The starting design is a 93-residue minibinder that lays its second and third helices against protein-L-isoaspartate O-methyltransferase from Pseudomonadota.

Target sequence: MNLEIARFNMVEQQIRPWNVFDEKVLKLLQTIKREDFVEEQYRNLALSDIELVLPGEQKMLFPRIEARLLQELELNKKDKVLEIGTGSGYVTALLAKLTDFVYSIEINDINKQFAINNLMKAGIKNVSILEADGIHGLENKAPFDKIFVGGSLPEINNELKHQLKVGGKLVAIVGDAPIMHAVVVTKVSETEFNETKLFETSVERLISTSTSTFIF

Starting binder sequence: GVDEAAAAFAAEVLEAYPEVEVSEELREYILESTRQNIAMLAVVLSDSPEEEFQADLALFKDALRDGFERDIAMQKARNEEDRRNGDPPRRRR

All structures and binding outcomes here are computed predictions, not measurements.

On the binder's second helix, M40, V43 and V44 lie along the target's N-terminal helix. On the third, L59, F60, A63 and L64 cover a patch formed by target Y42, L45 and I50. Farther along, binder R70 and R78 form salt bridges with target E51 and E200, and binder M74 rests against target I179. Each trial alters the baseline, meaning the best design so far, and is compared with it.

Trial 1 makes R90->N in the binder's tail, where the arginine grazes target E200. Following this substitution, the complex is predicted to be about equally stable. The asparagine finds no lasting partner, which suggests that the original contact contributes little. The baseline is unchanged.

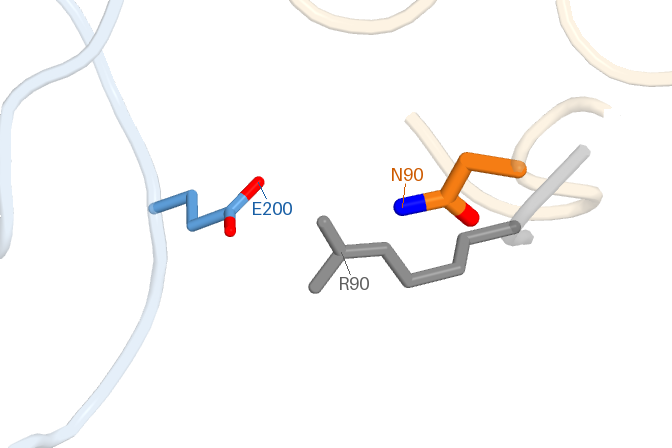
Binder R90->N beside target E200, with the old side chain in gray, the new one in orange and the target in blue. Dashes in these pictures mark polar contacts in a single prediction; the description keeps to bonds found in a majority of the models.

In trial 2, E52->D shortens a third-helix side chain that hydrogen-bonds to target N44. The takeaway is that predicted binding holds steady. The aspartate loses the hydrogen bond, apparently at little cost, and the baseline keeps E52.

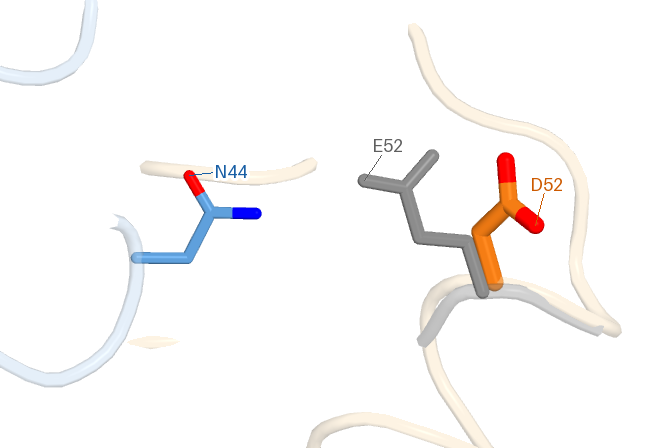
Binder E52->D with target N44.

Trial 3 makes R93->K at the binder's C-terminus, which brushes target W18 and E200. All told, the variant is expected to bind much as before, and it is set aside. Lysine preserves the charge but has no persistent contact, as might be expected at a loose chain end.

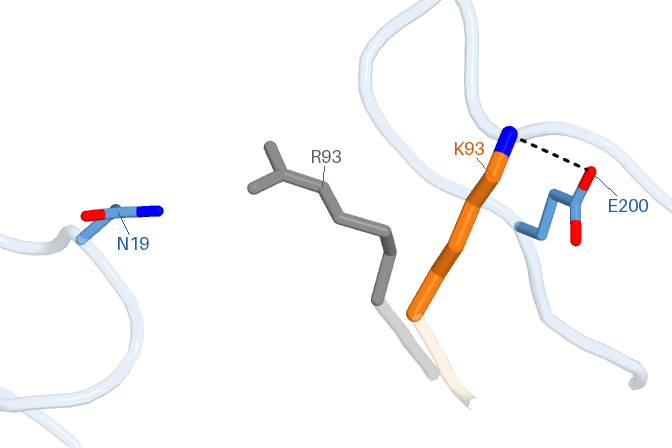
Binder R93->K with target N19 and E200.

Trial 4 combines N37->D + P89->G. Binder N37, on the second helix, hydrogen-bonds to the backbone of target D49, while P89 in the tail has no regular partner. On this prediction, the pair would make binding no different. The aspartate only skims target Q14 and D49 and the glycine stays free, so the hydrogen bond seems dispensable. Neither substitution is kept.

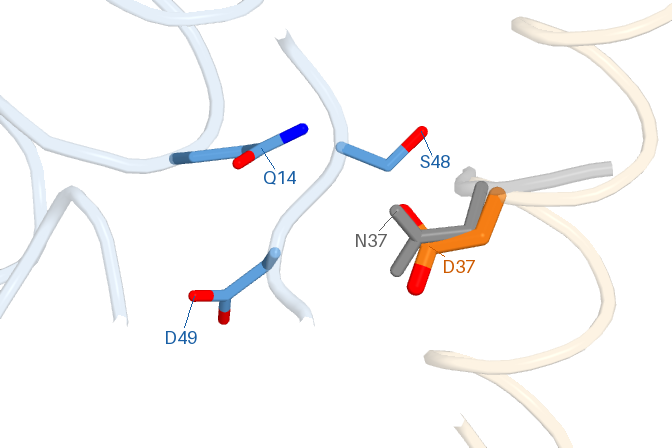
Binder N37->D with target Q14, S48 and D49.

Trial 5 introduces M40->Y + D56->S. Binder M40 nestles among target A6, N9, M10 and L47, and D56 on the third helix hydrogen-bonds to target N44. It would seem that the pair leaves modelled affinity where it was, so the baseline stands. The tyrosine lies against target A6, L45 and S48 and hydrogen-bonds to the backbone of target N44 and L47, while the serine gives up the aspartate's bond. A gain may offset a loss, but the two cannot be separated.

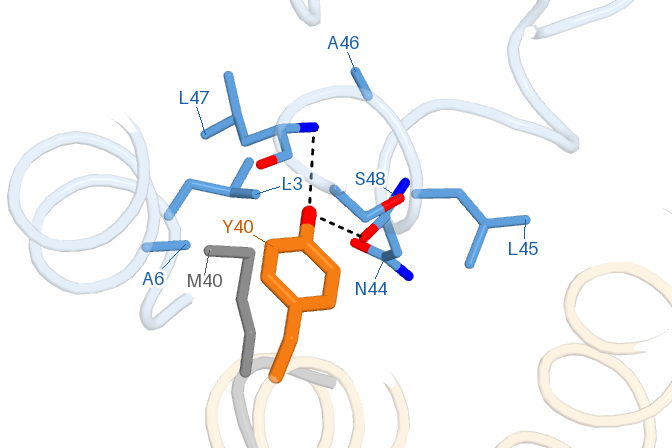
Binder M40->Y among target A6, N44, L45, L47 and S48.

Trial 6 makes L45->A + R70->Q. Binder L45 leans on target N44, while binder R70 pairs with target E51, bonds to the backbone of target S202 and lies near the positive charge of target K59. Predicted binding afterward is about the same. The alanine scarcely reaches N44, and the glutamine keeps only a hydrogen bond to E51. Relief of charge repulsion may compensate for the lost salt bridge. Neither change is carried forward.

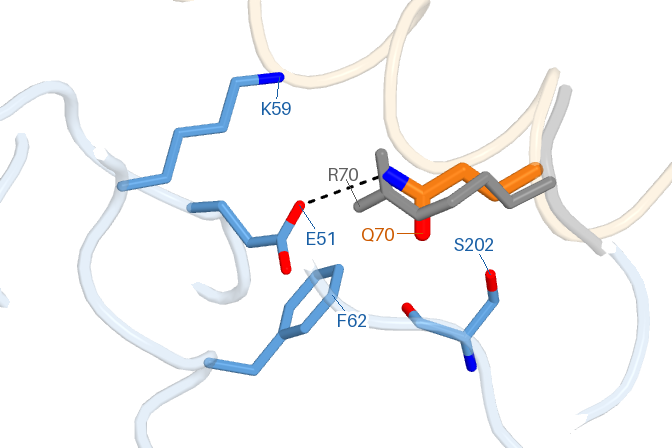
Binder R70->Q with target E51, K59, F62 and S202.

In trial 7, L59->I alters a third-helix residue seated against target Y42 and L45. Following this substitution, the modelled complex is more stable, and I59 enters the baseline. Isoleucine touches the same two residues, while binder F60 loses contact with target L45 and S48 and binder V44 loses a backbone hydrogen bond to target N2. Branching closer to the backbone may fit the patch better, but the contacts do not explain the gain.

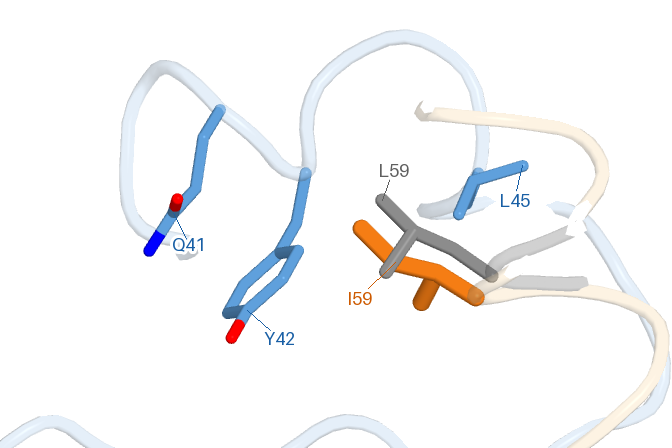
Binder L59->I with target Q41, Y42 and L45.

Trial 8, A73->G, removes a third-helix methyl group that lightly touches target P178. The predicted result is that binding holds steady. Glycine has the same marginal contact, and its usual cost to helix stability does not show in the outcome. The baseline keeps alanine.

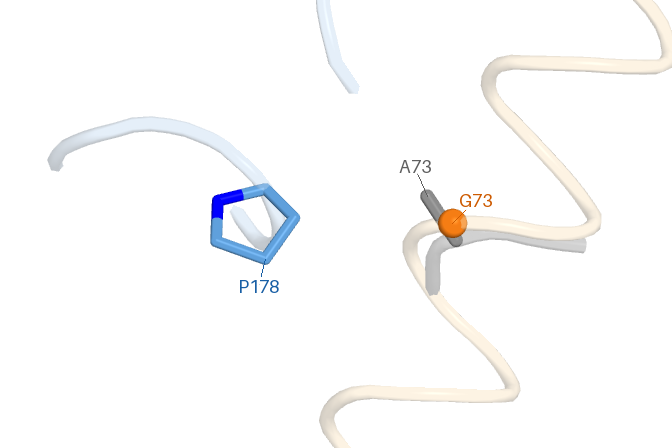
Binder A73->G with target P178.

Trial 9 joins M40->V + S48->Q. In this baseline, binder M40 rests on target A6 and N9, and binder S48, in a loop, grazes target N44. All told, the variant is predicted to bind no differently, and it is not retained. Valine touches only A6, and glutamine remains at the fringe of N44. The long reach of methionine therefore seems to add little.

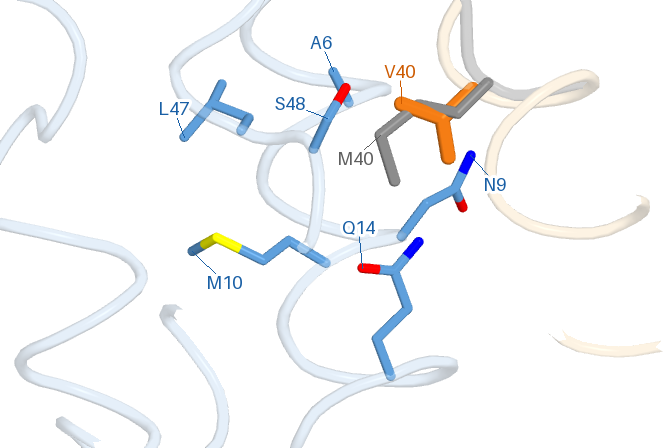
Binder M40->V with target A6, N9, M10 and L47.

Trial 10 makes M74->Y + R93->Y. Binder M74 lies across target I179, E200 and T201, while binder R93 now has no settled contact. On this prediction, the pair would make binding weaker, so the baseline stands. Y74 meets target P178 and I179 and hydrogen-bonds to target E200, which loses its salt bridge to binder R78. Y93 remains unengaged. Competition for E200 is a plausible cause, although neither substitution is tested alone.

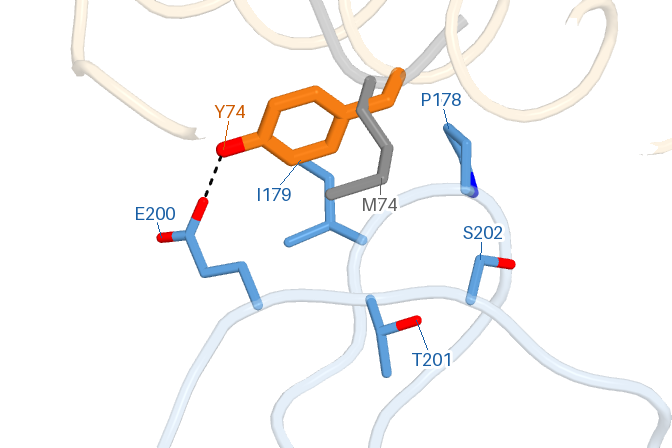
Binder M74->Y with target P178, I179, E200 and T201.

In trial 11, F60->D puts a carboxylate in place of a third-helix ring that rests on target I50. It would seem that this leaves predicted affinity lower, and the change is dropped. The aspartate hardly reaches target L45 and I50, binder I59 parts from target Y42 and L45, and binder D56 loses its bond to target N44. New hydrogen bonds from binder Y29 and S33 to target D49 do not make up the difference. A charge is probably costly against this nonpolar patch, where it must shed water without gaining a partner.

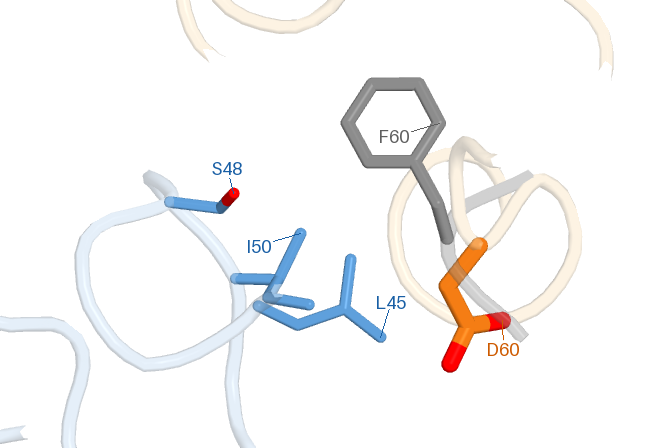
Binder F60->D with target L45, S48 and I50.

Trial 12, F60->L, puts an aliphatic side chain in place of the same ring on target I50. Computed binding after the substitution is stronger, and L60 joins I59 in the baseline. Leucine touches both L45 and I50 of the target. Taken with the aspartate result, this suggests that the site prefers a nonpolar group and that a compact, branched one fits better than a flat ring.

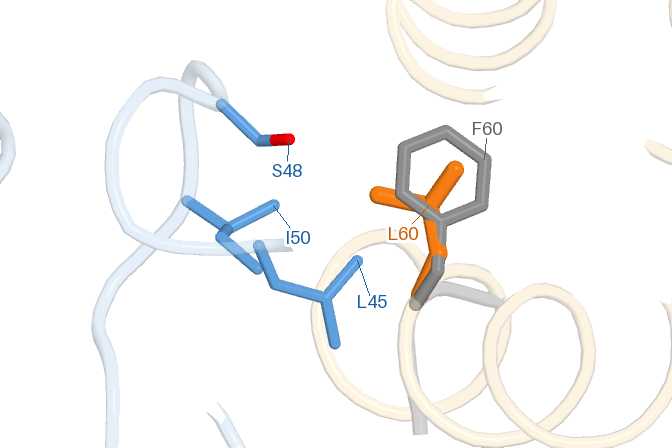
Binder F60->L with target L45, S48 and I50.

Trial 13 makes Y17->H in a binder loop, at a residue with no sustained target contact. Following the change, the complex is predicted to be just as stable. Histidine is equally uninvolved, which probably accounts for the result, and the baseline keeps Y17.

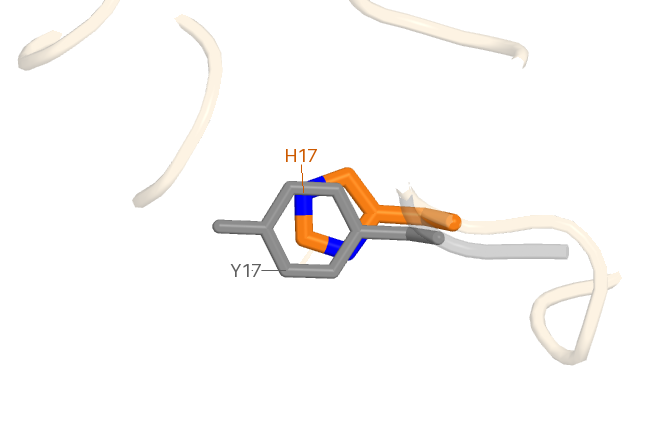
Binder Y17->H, with no target residue near enough to draw.

In trial 14, Y29->W enlarges a second-helix ring that brushes target D49 and R64. The takeaway is that modelled binding holds steady. Tryptophan settles against R64, as aromatic rings often do with arginine, but that contact alone appears insufficient to matter. The baseline is unchanged.

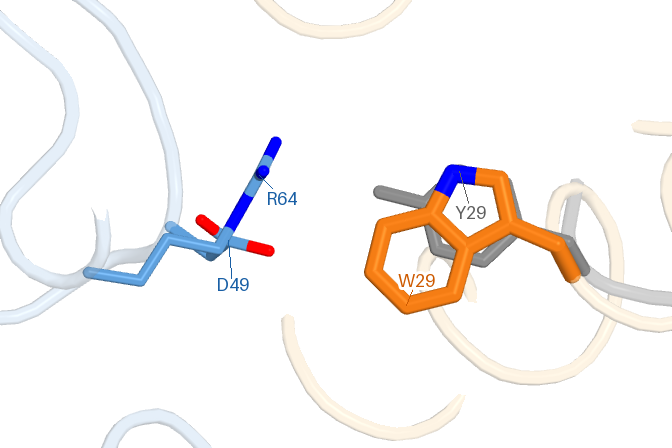
Binder Y29->W with target D49 and R64.

Trial 15, S46->A, removes a hydroxyl in a binder loop that hydrogen-bonds to target N2. All told, the variant is expected to bind no differently, and S46 stays. Alanine makes no lasting contact, and water may satisfy N2 about as well as the serine does.

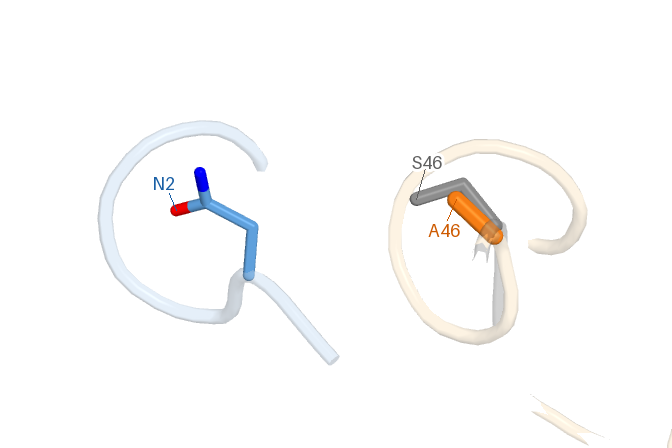
Binder S46->A with target N2.

Trial 16 makes N37->R, replacing the binder asparagine that bonds to the backbone of target D49. On this prediction, binding would be no different, so N37 remains. Arginine preserves that bond, adds a salt bridge to D49 and lies against target Q14, but it also approaches target R64. Repulsion between the two arginines may cancel the benefit.

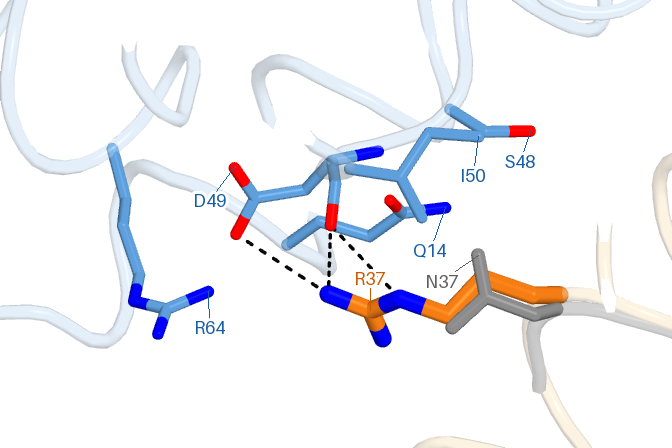
Binder N37->R with target Q14, D49 and R64.

Trial 17 combines Y29->W + M40->N. Binder Y29 skims target D49 and R64, and binder M40 sits among target A6, N9, M10 and L47. It would seem that the pair leaves computed affinity higher, and both substitutions enter the baseline. N40 hydrogen-bonds to target N9 and to the backbone of target A6 and L47. W29 lies against target W18 and R64, and binder Q36 gains a bond to the backbone of target Q13 and contact with target Q14.

Because W29 alone makes no clear difference, the gain probably comes from N40 or from the two together. A short amide can both donate and accept hydrogen bonds, and here it links the target's N-terminal helix to a neighboring loop. That geometry may be what counts, since the variant with tyrosine at this position also bonds to the target backbone without a net gain.

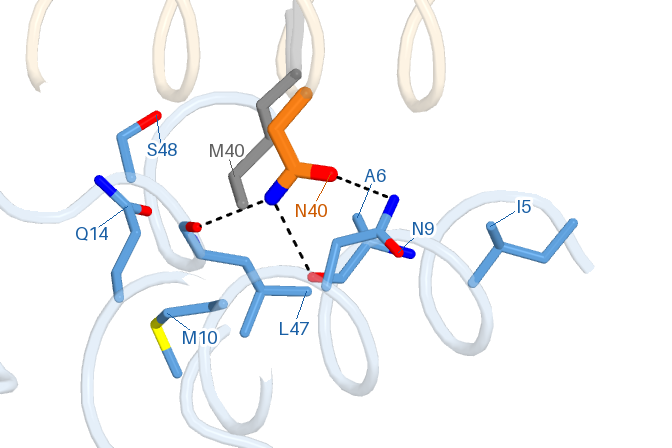
Binder M40->N with target A6, N9, M10 and L47.

Trial 18 combines V43->L + G67->I. Binder V43 rests on target I5, and G67 on the third helix lies just within reach of target F62. Predicted binding after these substitutions is weaker, and neither is kept. Leucine spreads over target N2, I5 and A6, with a backbone hydrogen bond to N2, while isoleucine meets target I50 and F62. Binder Q36 loses its bond to target Q13, although binder N37 gains one to target Q14. The extra bulk may shift how the helices sit, but the contacts give no clear explanation and neither substitution can be singled out.

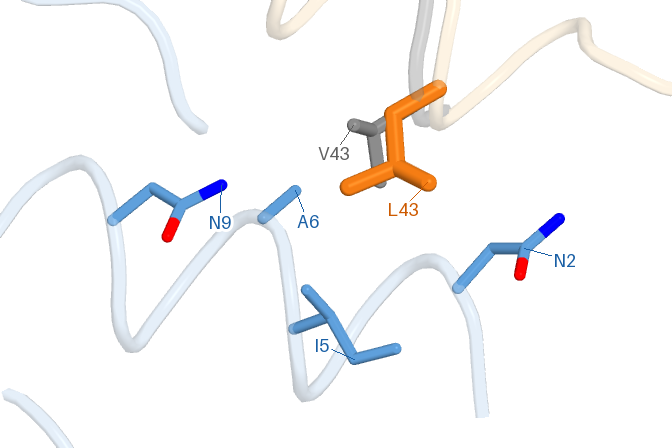
Binder V43->L with target N2, I5, A6 and N9.

The best design overall is that of trial 17, which carries Y29->W + M40->N + L59->I + F60->L. Its predicted binding is far better than that of the starting design, and its interface is modelled with confidence.

Final binder sequence: GVDEAAAAFAAEVLEAYPEVEVSEELREWILESTRQNIANLAVVLSDSPEEEFQADLAILKDALRDGFERDIAMQKARNEEDRRNGDPPRRRR

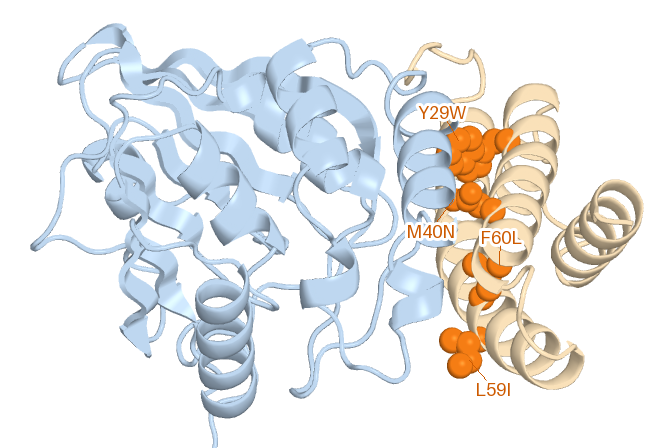
The whole final complex, with the target in pale blue, the binder in pale orange and side chains that differ from the start as orange spheres.

The predictions favor a binder that covers target L45 and I50 with branched aliphatic side chains. Isoleucine at binder position 59 and leucine at 60 each help as single substitutions, and binder A63 and L64 complete the patch. On the second helix, the favored combination is a small amide at 40, bonded to target A6, N9 and L47, with tryptophan at 29 against target W18 and R64. At the far end, the best design retains methionine at 74 against target I179 and arginine at 78 paired with target E200.

The predictions disfavor a negative charge at binder position 60 and, on the less certain evidence of paired substitutions, tyrosine at 74 or added bulk at 43 and 67 together. They are largely indifferent to the changes tried alone in the binder's loops and tail, and to single hydrogen bonds from positions 37, 46 and 52. Against this target, they favor well-fitted nonpolar side chains and well-placed polar groups over simply adding contacts.